The starting design was an 87-residue helical minibinder, modeled against a bacterial tetratricopeptide repeat protein. It lay with its first helix across a mostly helical face of the target, while its third helix reached toward one edge of that site.

Target sequence: MRNAADILERAEVLEEKGNYAEAERLYKKALALKSKDVASNSSELVPYIYNLAMAQYVVDHLDDALLSFNRLLSILSTDEEHISGEIKEIRGLIADIKKEMEEGNAADLPMAAGA

Starting design: MIDQEERAVLAPLLKLLVRLSTMLDRAEGGEAERIVEGYSETLERIRRAMREEPSIRPKLARLYERVEAARERARARVERERRARGR

Modelled complex:
């Protein structure tokens, strides 16, 4: 029998072994299971969303990673514990991902390649 | 190009930066000094990675600067708390 926490742990093991594609799949499953038990803005979702977002970043699913990190910020911003350092670093990650996407888009722009 | 392998080196270090900064947000008493040590250990890991992974050295150097800045903020907090207690 697998519950959300067991699946999360298994995903972390896959990640440690470098299998980020399968880790992403399991993180999605773990988040989906946990989401059945808590409100959509519950702080209990934080470790699930955070790990998913990082795996999505590693496997180059950058649009998905941005969605996941922005959802994470939404949850953290309603936490009145004033987690400013964490929020600052996650905002930095979002900015870095956006910059990578802009640089990738510029590099992918078609040029009249010597034609 | 192997962008996934590059990100796989960066991701654990980014996770450490986020974790330490989260711990600092909630630190009480002498915990901030231990967190400064954690940042210092992370910086050493980044330096080692720069030697071992020359292909991503520029990205690792940028991450080094971010962790260094975070450590300086933690050190400033330690000084502020020490001054408040030593009044």
């Amino acid at each position: 029998m697998r519950n959300a926490a067991d699946i999360l742990e298994r995903a972390e093991v896959l990640e440690e072994k470098g299998n980020y594609a399968e880790a992403e799949r399991l993180y999605k499953k773990a988040l989906a299971l946990k989401s059945k038990d808590v409100a959509s803005n519950s702080s209990e979702l934080v470790p699930y969303i955070y790990n998913l977002a990082m795996a999505q970043y590693v496997v180059d699913h950058l649009d998905d990673a941005l969605l996941s990190f922005n959802r994470l910020l939404s949850i953290l911003s309603t936490d009145e514990e004033h987690i400013s350092g964490e929020i600052k670093e996650i905002r930095g990650l979002i900015a870095d991902i956006k910059k990578e996407m802009e640089e990738g888009n510029a590099a992918d722009l078609p040029m009249a390649a010597g034609a | 190009m192997i962008d996934q392998e590059e990100r796989a080196v960066l991701a654990p270090l980014l996770k450490l930066l986020v974790r330490l900064s989260t711990m600092l947000d909630r630190a009480e008493g002498g915990e901030a000094e231990r967190i400064v040590e954690g940042y210092s250990e992370t910086l050493e890991r980044i330096r080692r990675a720069m030697r071992e992974e020359p292909s991503i050295r520029p990205k690792l150097a940028r991450l080094y600067e971010r962790v260094e800045a975070a450590r300086e903020r933690a050190r400033a907090r330690v000084e502020r708390e020490r001054r408040a207690r030593g009044r």

Every structure and binding outcome here came from computation, with no experimental measurement behind it.

Near the start of helix 1, the binder's Arg7 formed salt bridges with the target's Asp60 and Glu100. In the middle, binder Leu14, Lys15 and Val18 covered a patch made of target Tyr50, Met54 and Leu93. Farther along, binder Thr22 and Asp25 hydrogen bonded to the target around Gly85 and Glu86, and arginines on helix 3 met target Glu89 and Asp96. Each trial made replacements in the current lead, initially this design, and was compared with it.

In trial 1, the binder bearing Asp25→Ser was predicted to engage the target less tightly than the current lead. The aspartate had rested against target Ser84 and hydrogen bonded to the backbone of Gly85 and Glu86, whereas serine only grazed Ile83. A carboxylate suits the exposed backbone NH groups at the start of a helix, and the shorter, neutral serine probably could not fill that role.

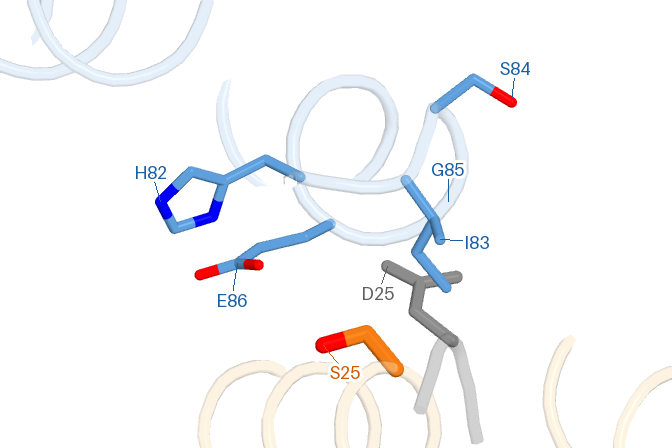
Binder Asp25→Ser beside target Ser84, Gly85 and Glu86, with the old side chain in gray, the new one in orange and target residues in blue. Dashes in these pictures mark polar contacts in a single prediction; only those that persist from model to model count as bonds in the text.

Trial 2 evaluated Arg66→Lys, and this binder was computed to bind more weakly than the current lead. Arginine had formed salt bridges with both Glu89 and Asp96 of the target, but lysine kept only Asp96. The charge was unchanged, so the reach and breadth of the guanidinium group were the likely difference.

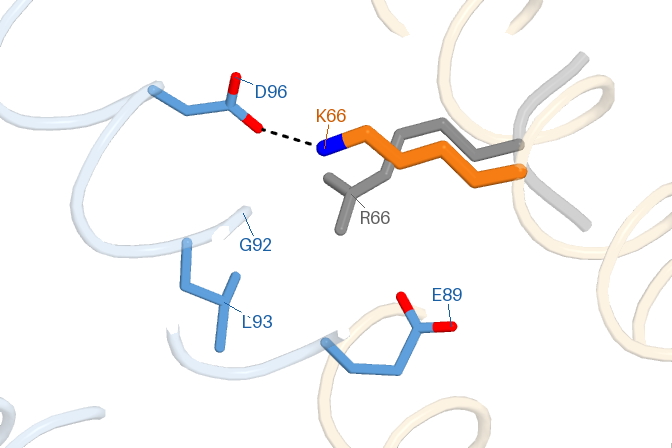
Binder Arg66→Lys near target Glu89 and Asp96.

Trial 3 modeled Arg7→His with Ser21→Asn, and the pair appeared to impair binding severely. The variant could not be placed on the target with confidence. Histidine is shorter than arginine and mostly neutral, so it would struggle to keep the salt bridges to target Asp60 and Glu100. Asparagine also added bulk where serine had sat against target Gly85. Either could have been responsible.

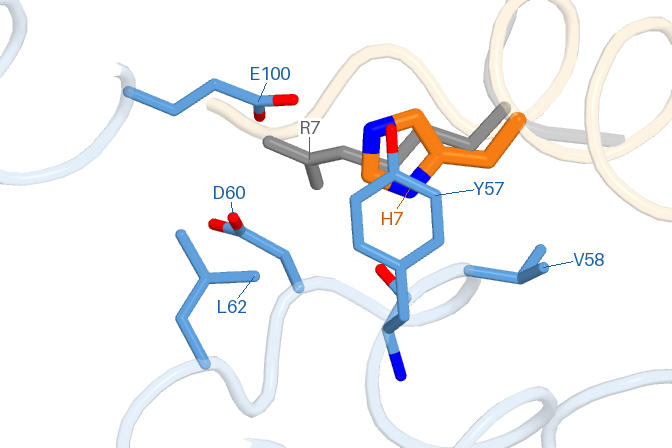
Binder Arg7→His, with the variant laid onto the earlier design's pose, near target Tyr57, Asp60 and Glu100.

Trial 4 tested Asp25→Tyr, which hurt predicted binding. The ring lay against target Ile83, but the backbone hydrogen bonds were gone, and binder Ser21 lost its contact with target Gly85. A small and a large substitute had now both fallen short, which suggested that the carboxylate mattered more than size.

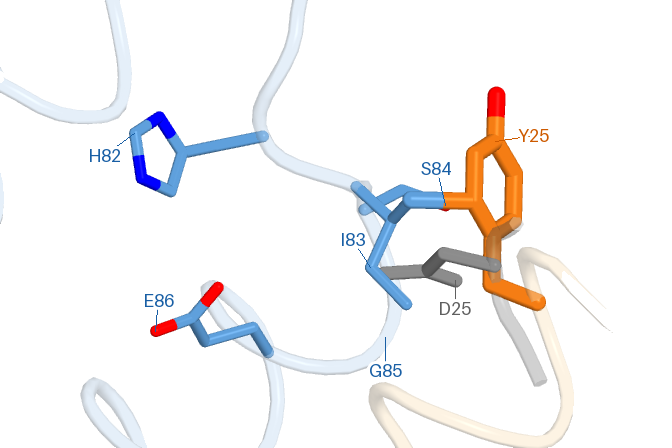
Binder Asp25→Tyr beside target Ile83, Gly85 and Glu86.

In trial 5, the binder carrying Val18→Trp was predicted to engage the target more tightly than the current lead. Valine had reached only target Tyr50, while tryptophan also contacted Val46, Glu86 and Ile90. The indole apparently filled a largely hydrophobic hollow that valine had left open. Binder Ile2 also picked up a contact with target Glu100. This design became the current lead.

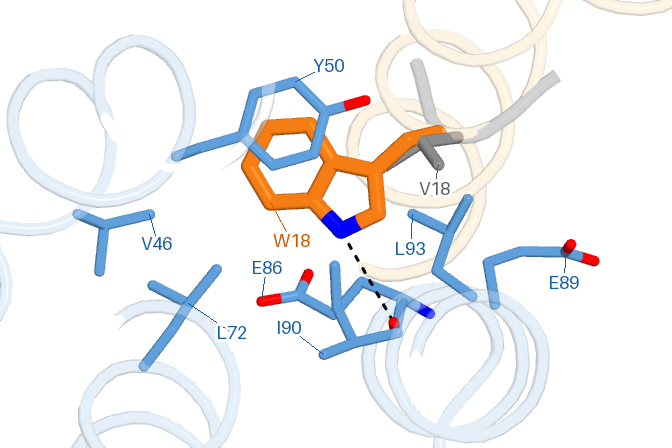
Binder Val18→Trp among target Val46, Tyr50, Glu86 and Ile90.

Trial 6 evaluated Trp18→Ile with Arg66→Tyr, and the expected binding was far weaker than the current lead's. No reliable pose emerged. Isoleucine presumably reopened the hollow beside target Tyr50, and tyrosine could not form salt bridges with Glu89 or Asp96, but the two costs could not be separated.

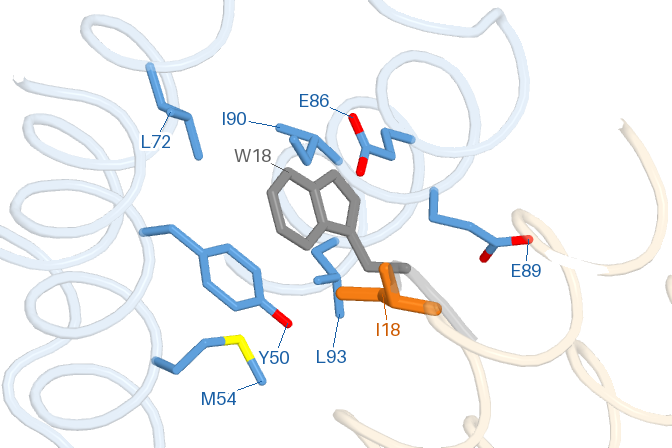
Binder Trp18→Ile near target Tyr50, Glu86 and Ile90.

Modeled in trial 7 were Arg7→Gln and Ala8→Val, which appeared to leave binding about the same. The binder shifted on the target. Gln7 gave up arginine's salt bridges and lay against target Tyr20, Val58 and Val59, while Val8 only brushed Gly18 and Tyr20. Binder Ala11 gained contacts with target Tyr20 and Val58, and binder Gln4 hydrogen bonded to the backbone of target Gly18. These gains may have offset the losses, which included the binder's Leu14 and Lys15 leaving target Leu93 and Tyr50, respectively. The current lead stayed.

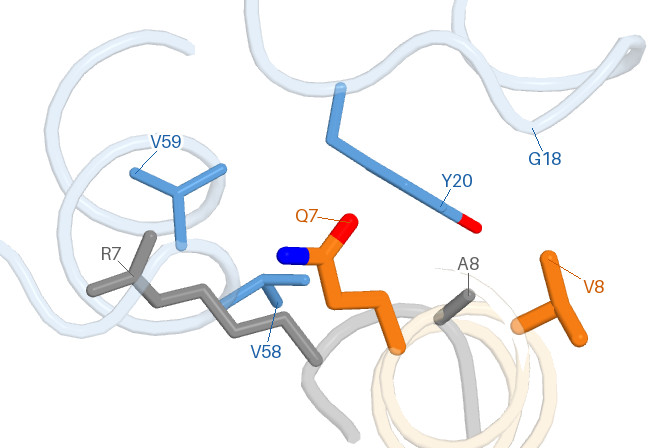
Binder Arg7→Gln and Ala8→Val, with the old binder laid onto the new pose, near target Gly18, Tyr20, Val58 and Val59.

Trial 8 tested Leu10→Val, which neither helped nor hurt predicted binding. Leucine had only skimmed target Tyr57, and valine made no lasting contact, so there was probably little to lose. Binder Ile2 and Trp18 also lost touch with target Glu100 and Val46, respectively, without evident cost. The replacement was not kept.

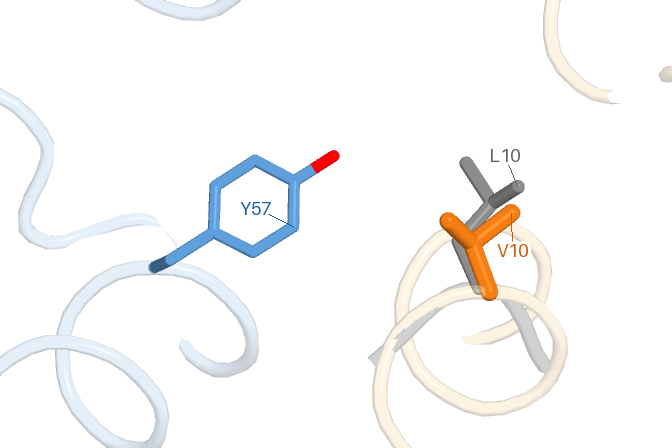
Binder Leu10→Val near target Tyr57.

In trial 9, the binder with Gln4→Glu was computed to engage the target about as tightly as the current lead. Glutamine had hydrogen bonded to the backbone of target Val59 and touched Val59 and Asp60. Glutamate, which lacks the amide donor, simply rested on Val58 and Val59. That hydrogen bond seemed dispensable, and the lead was unchanged.

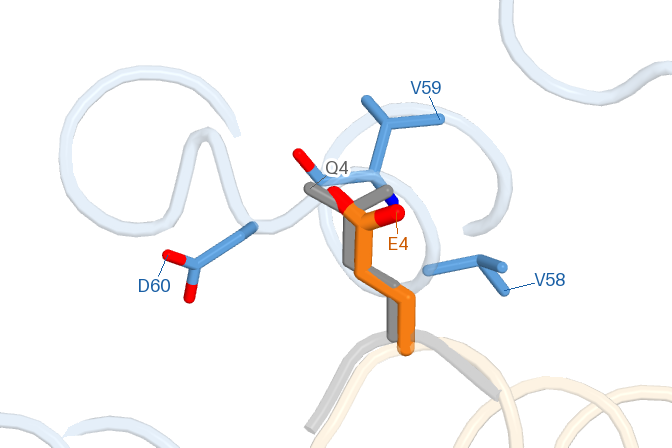
Binder Gln4→Glu beside target Val58, Val59 and Asp60.

Trial 10 evaluated Asp25→Leu with Arg66→Tyr, and this binder was predicted to bind much more weakly than the current lead. Leucine escaped the aspartate's possible repulsion from target Glu86, but lost the hydrogen bond to that residue's backbone and hardly reached His82. Tyrosine traded the salt bridges with target Glu89 and Asp96 for a glancing contact with Gly85. Binder Leu17 also came off target Glu89, while binder Lys15 gained a hydrogen bond to target Tyr27. Both replaced positions had been sensitive on their own, so both plausibly contributed.

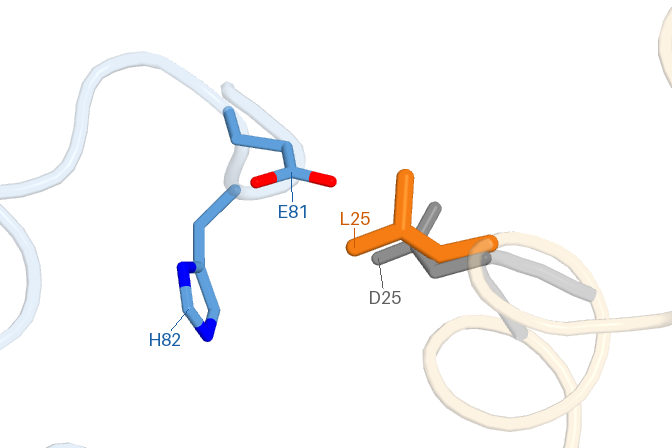
Binder Asp25→Leu, with the old binder laid onto the new pose, near target Glu81 and His82.

Trial 11 modeled Ile2→Leu with Arg62→Glu, which appeared to enhance binding. The contacts did not explain why. Leucine lay against target Glu100 as isoleucine had. Arg62 had paired with target Asp96 in the starting design but no longer had a steady partner, and glutamate found none either. Both replacements were carried forward in the new lead.

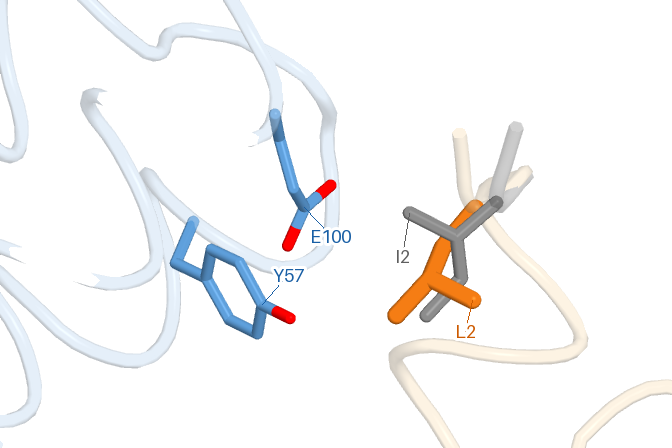
Binder Ile2→Leu near target Tyr57 and Glu100.

Trial 12 tested Leu20→Val with Glu81→Asp, which hurt predicted binding. Neither position held a contact with the target before or after. Valine and aspartate both favor helices less than the residues they replaced, so an effect on the binder's own fold was possible, though unproven.

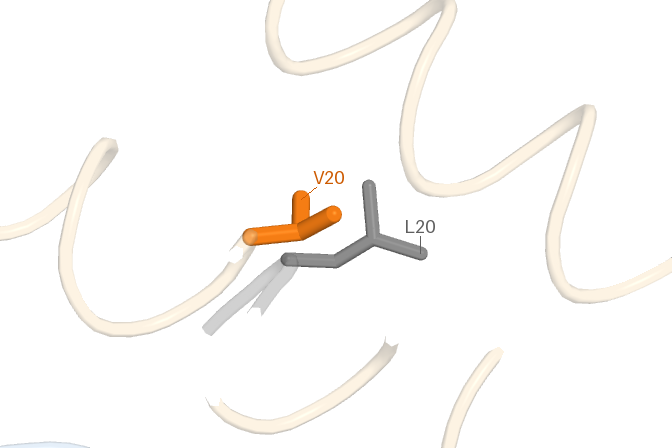
Binder Leu20→Val, with no target residue close enough to be drawn.

In trial 13, the binder bearing Leu14→Ala and Leu17→Asn was expected to engage the target about as tightly as the current lead. Leu14 had packed against target Met54 and Leu93, whereas alanine made only faint contact with them and with Tyr50. Asn17 stayed against target Glu89 and added a hydrogen bond to it. A polar gain may have balanced a packing loss, or both effects may have been small. The pair was not kept.

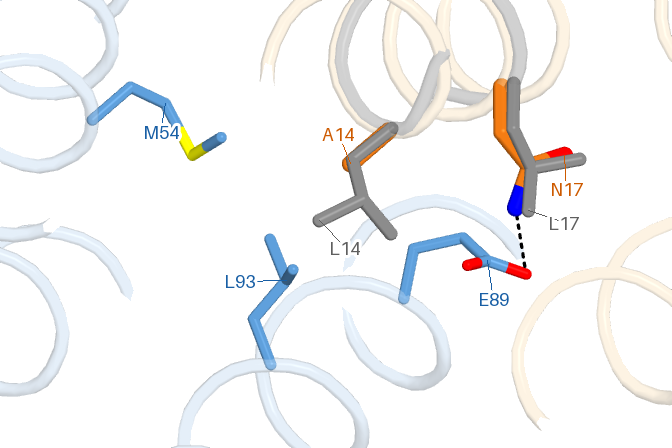
Binder Leu14→Ala and Leu17→Asn near target Met54, Glu89 and Leu93.

Trial 14 evaluated Leu2→Lys with Leu17→Asn, and the computed binding was weaker than the current lead's. Asn17 again hydrogen bonded to target Glu89, and binder Lys15 gained a hydrogen bond to target Tyr27. However, Lys2 lost leucine's contact with target Glu100 despite their opposite charges, and binder Gln4 slipped off target Val58. A loosened N-terminus was a plausible cause, although neither replacement was tested alone.

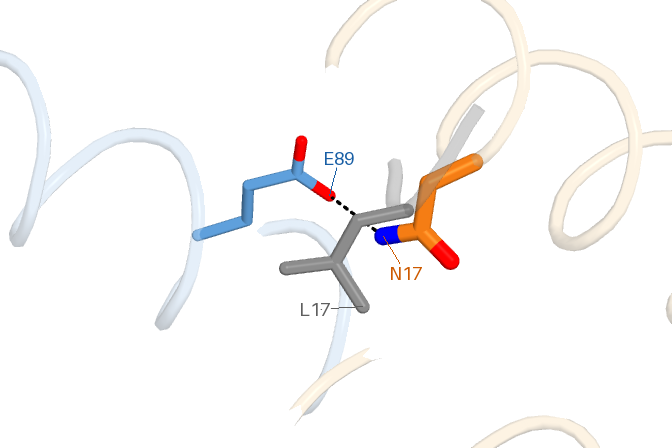
Binder Leu17→Asn beside target Glu89.

Modeled in trial 15 were Leu2→Ala and Lys15→Glu, which appeared to impair binding greatly. Binder Lys15 had formed a salt bridge with the target's Glu15, hydrogen bonded to Asn51 and lain across Tyr50 and Met54. Glutamate kept only the Tyr50 contact and put a negative charge beside the target's Glu15. That reversal offered the clearest chemical explanation, but Ala2 also lost target Glu100, and binder Gln4 again left target Val58.

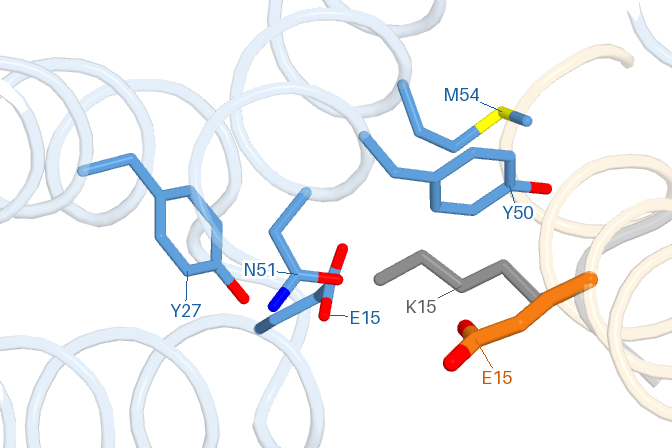
Binder Lys15→Glu near the target's Glu15, Tyr50, Asn51 and Met54.

Trial 16 tested Lys15→Gln with Trp18→Ala, which badly hurt predicted binding. The variant had no trustworthy pose. Glutamine removed the charge that had paired with target Glu15, and alanine removed the ring that had sat between target Tyr50 and Ile90. Together they probably stripped the center of the interface, in unknown proportions.

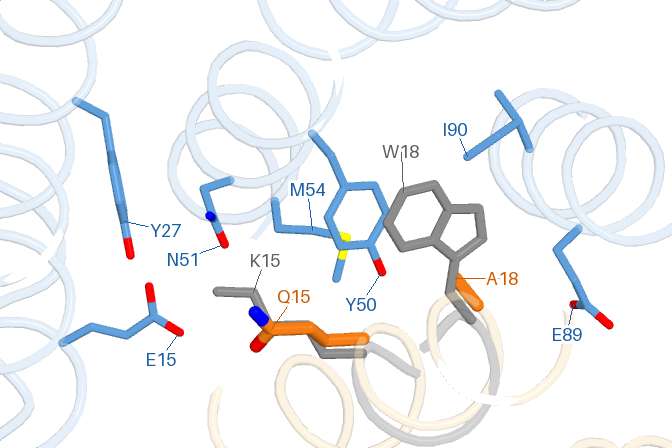
Binder Lys15→Gln and Trp18→Ala, with the variant laid onto the earlier design's pose, near target Glu15, Tyr50 and Ile90.

In trial 17, the binder carrying Leu17→Asn and Thr22→Ser was predicted to engage the target more tightly than the current lead. Asn17 exchanged leucine's packing against target Glu89 for a hydrogen bond, a sensible match for a carboxylate. Ser22 kept threonine's hydrogen bond and packing with target Glu86. The new bond was the visible gain, but Asn17 had also appeared in a neutral pair and a weaker one, so the credit belonged to the combination. Both replacements were kept.

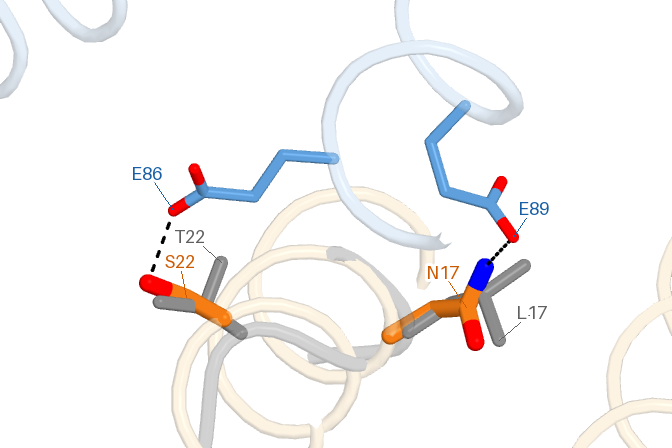
Binder Thr22→Ser and Leu17→Asn beside target Glu86 and Glu89.

That design was the best overall, with a confidently modeled interface and far better predicted binding than the start. It carried Ile2→Leu, Leu17→Asn, Val18→Trp, Thr22→Ser and Arg62→Glu.

Final design: MLDQEERAVLAPLLKLNWRLSSMLDRAEGGEAERIVEGYSETLERIRRAMREEPSIRPKLAELYERVEAARERARARVERERRARGR

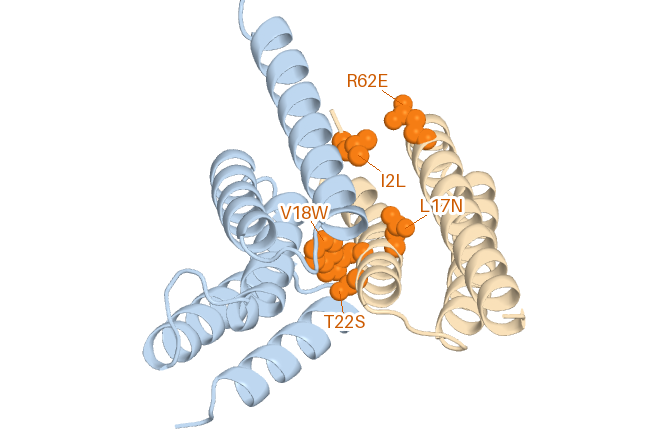
The whole final complex, with the target in pale blue, the binder in pale orange and side chains that differ from the start as orange spheres.

For this target, the predictions favored a hydrophobic center flanked by well-matched polar groups. The clearest preference was for a large aromatic at binder position 18, where tryptophan finally sat among target Tyr50, Leu76, Glu86 and Ile90. They also favored aspartate at 25 for the target backbone at Gly85 and Glu86, and arginine at 66 facing the acidic edge around Asp96.

Evidence from paired replacements supported lysine at binder position 15, opposite target Glu15 and Asn51, and leucine at 2, near target Glu100. It also supported asparagine at 17 together with serine at 22, as hydrogen bond partners for target Glu89 and Glu86. Binder Arg7 linked target Asp60 and Glu100, although a shifted pose did about as well without it. Positions 4 and 10 tolerated the replacements tried, as did 14 when paired with Asn17.

The predictions argued against shrinking binder residue 18, removing the carboxylate at 25, replacing the arginine at 66, or placing an acid at 15. They also argued against treating residues away from the interface as free to change, since even a conservative pair of replacements there weakened the modeled binding.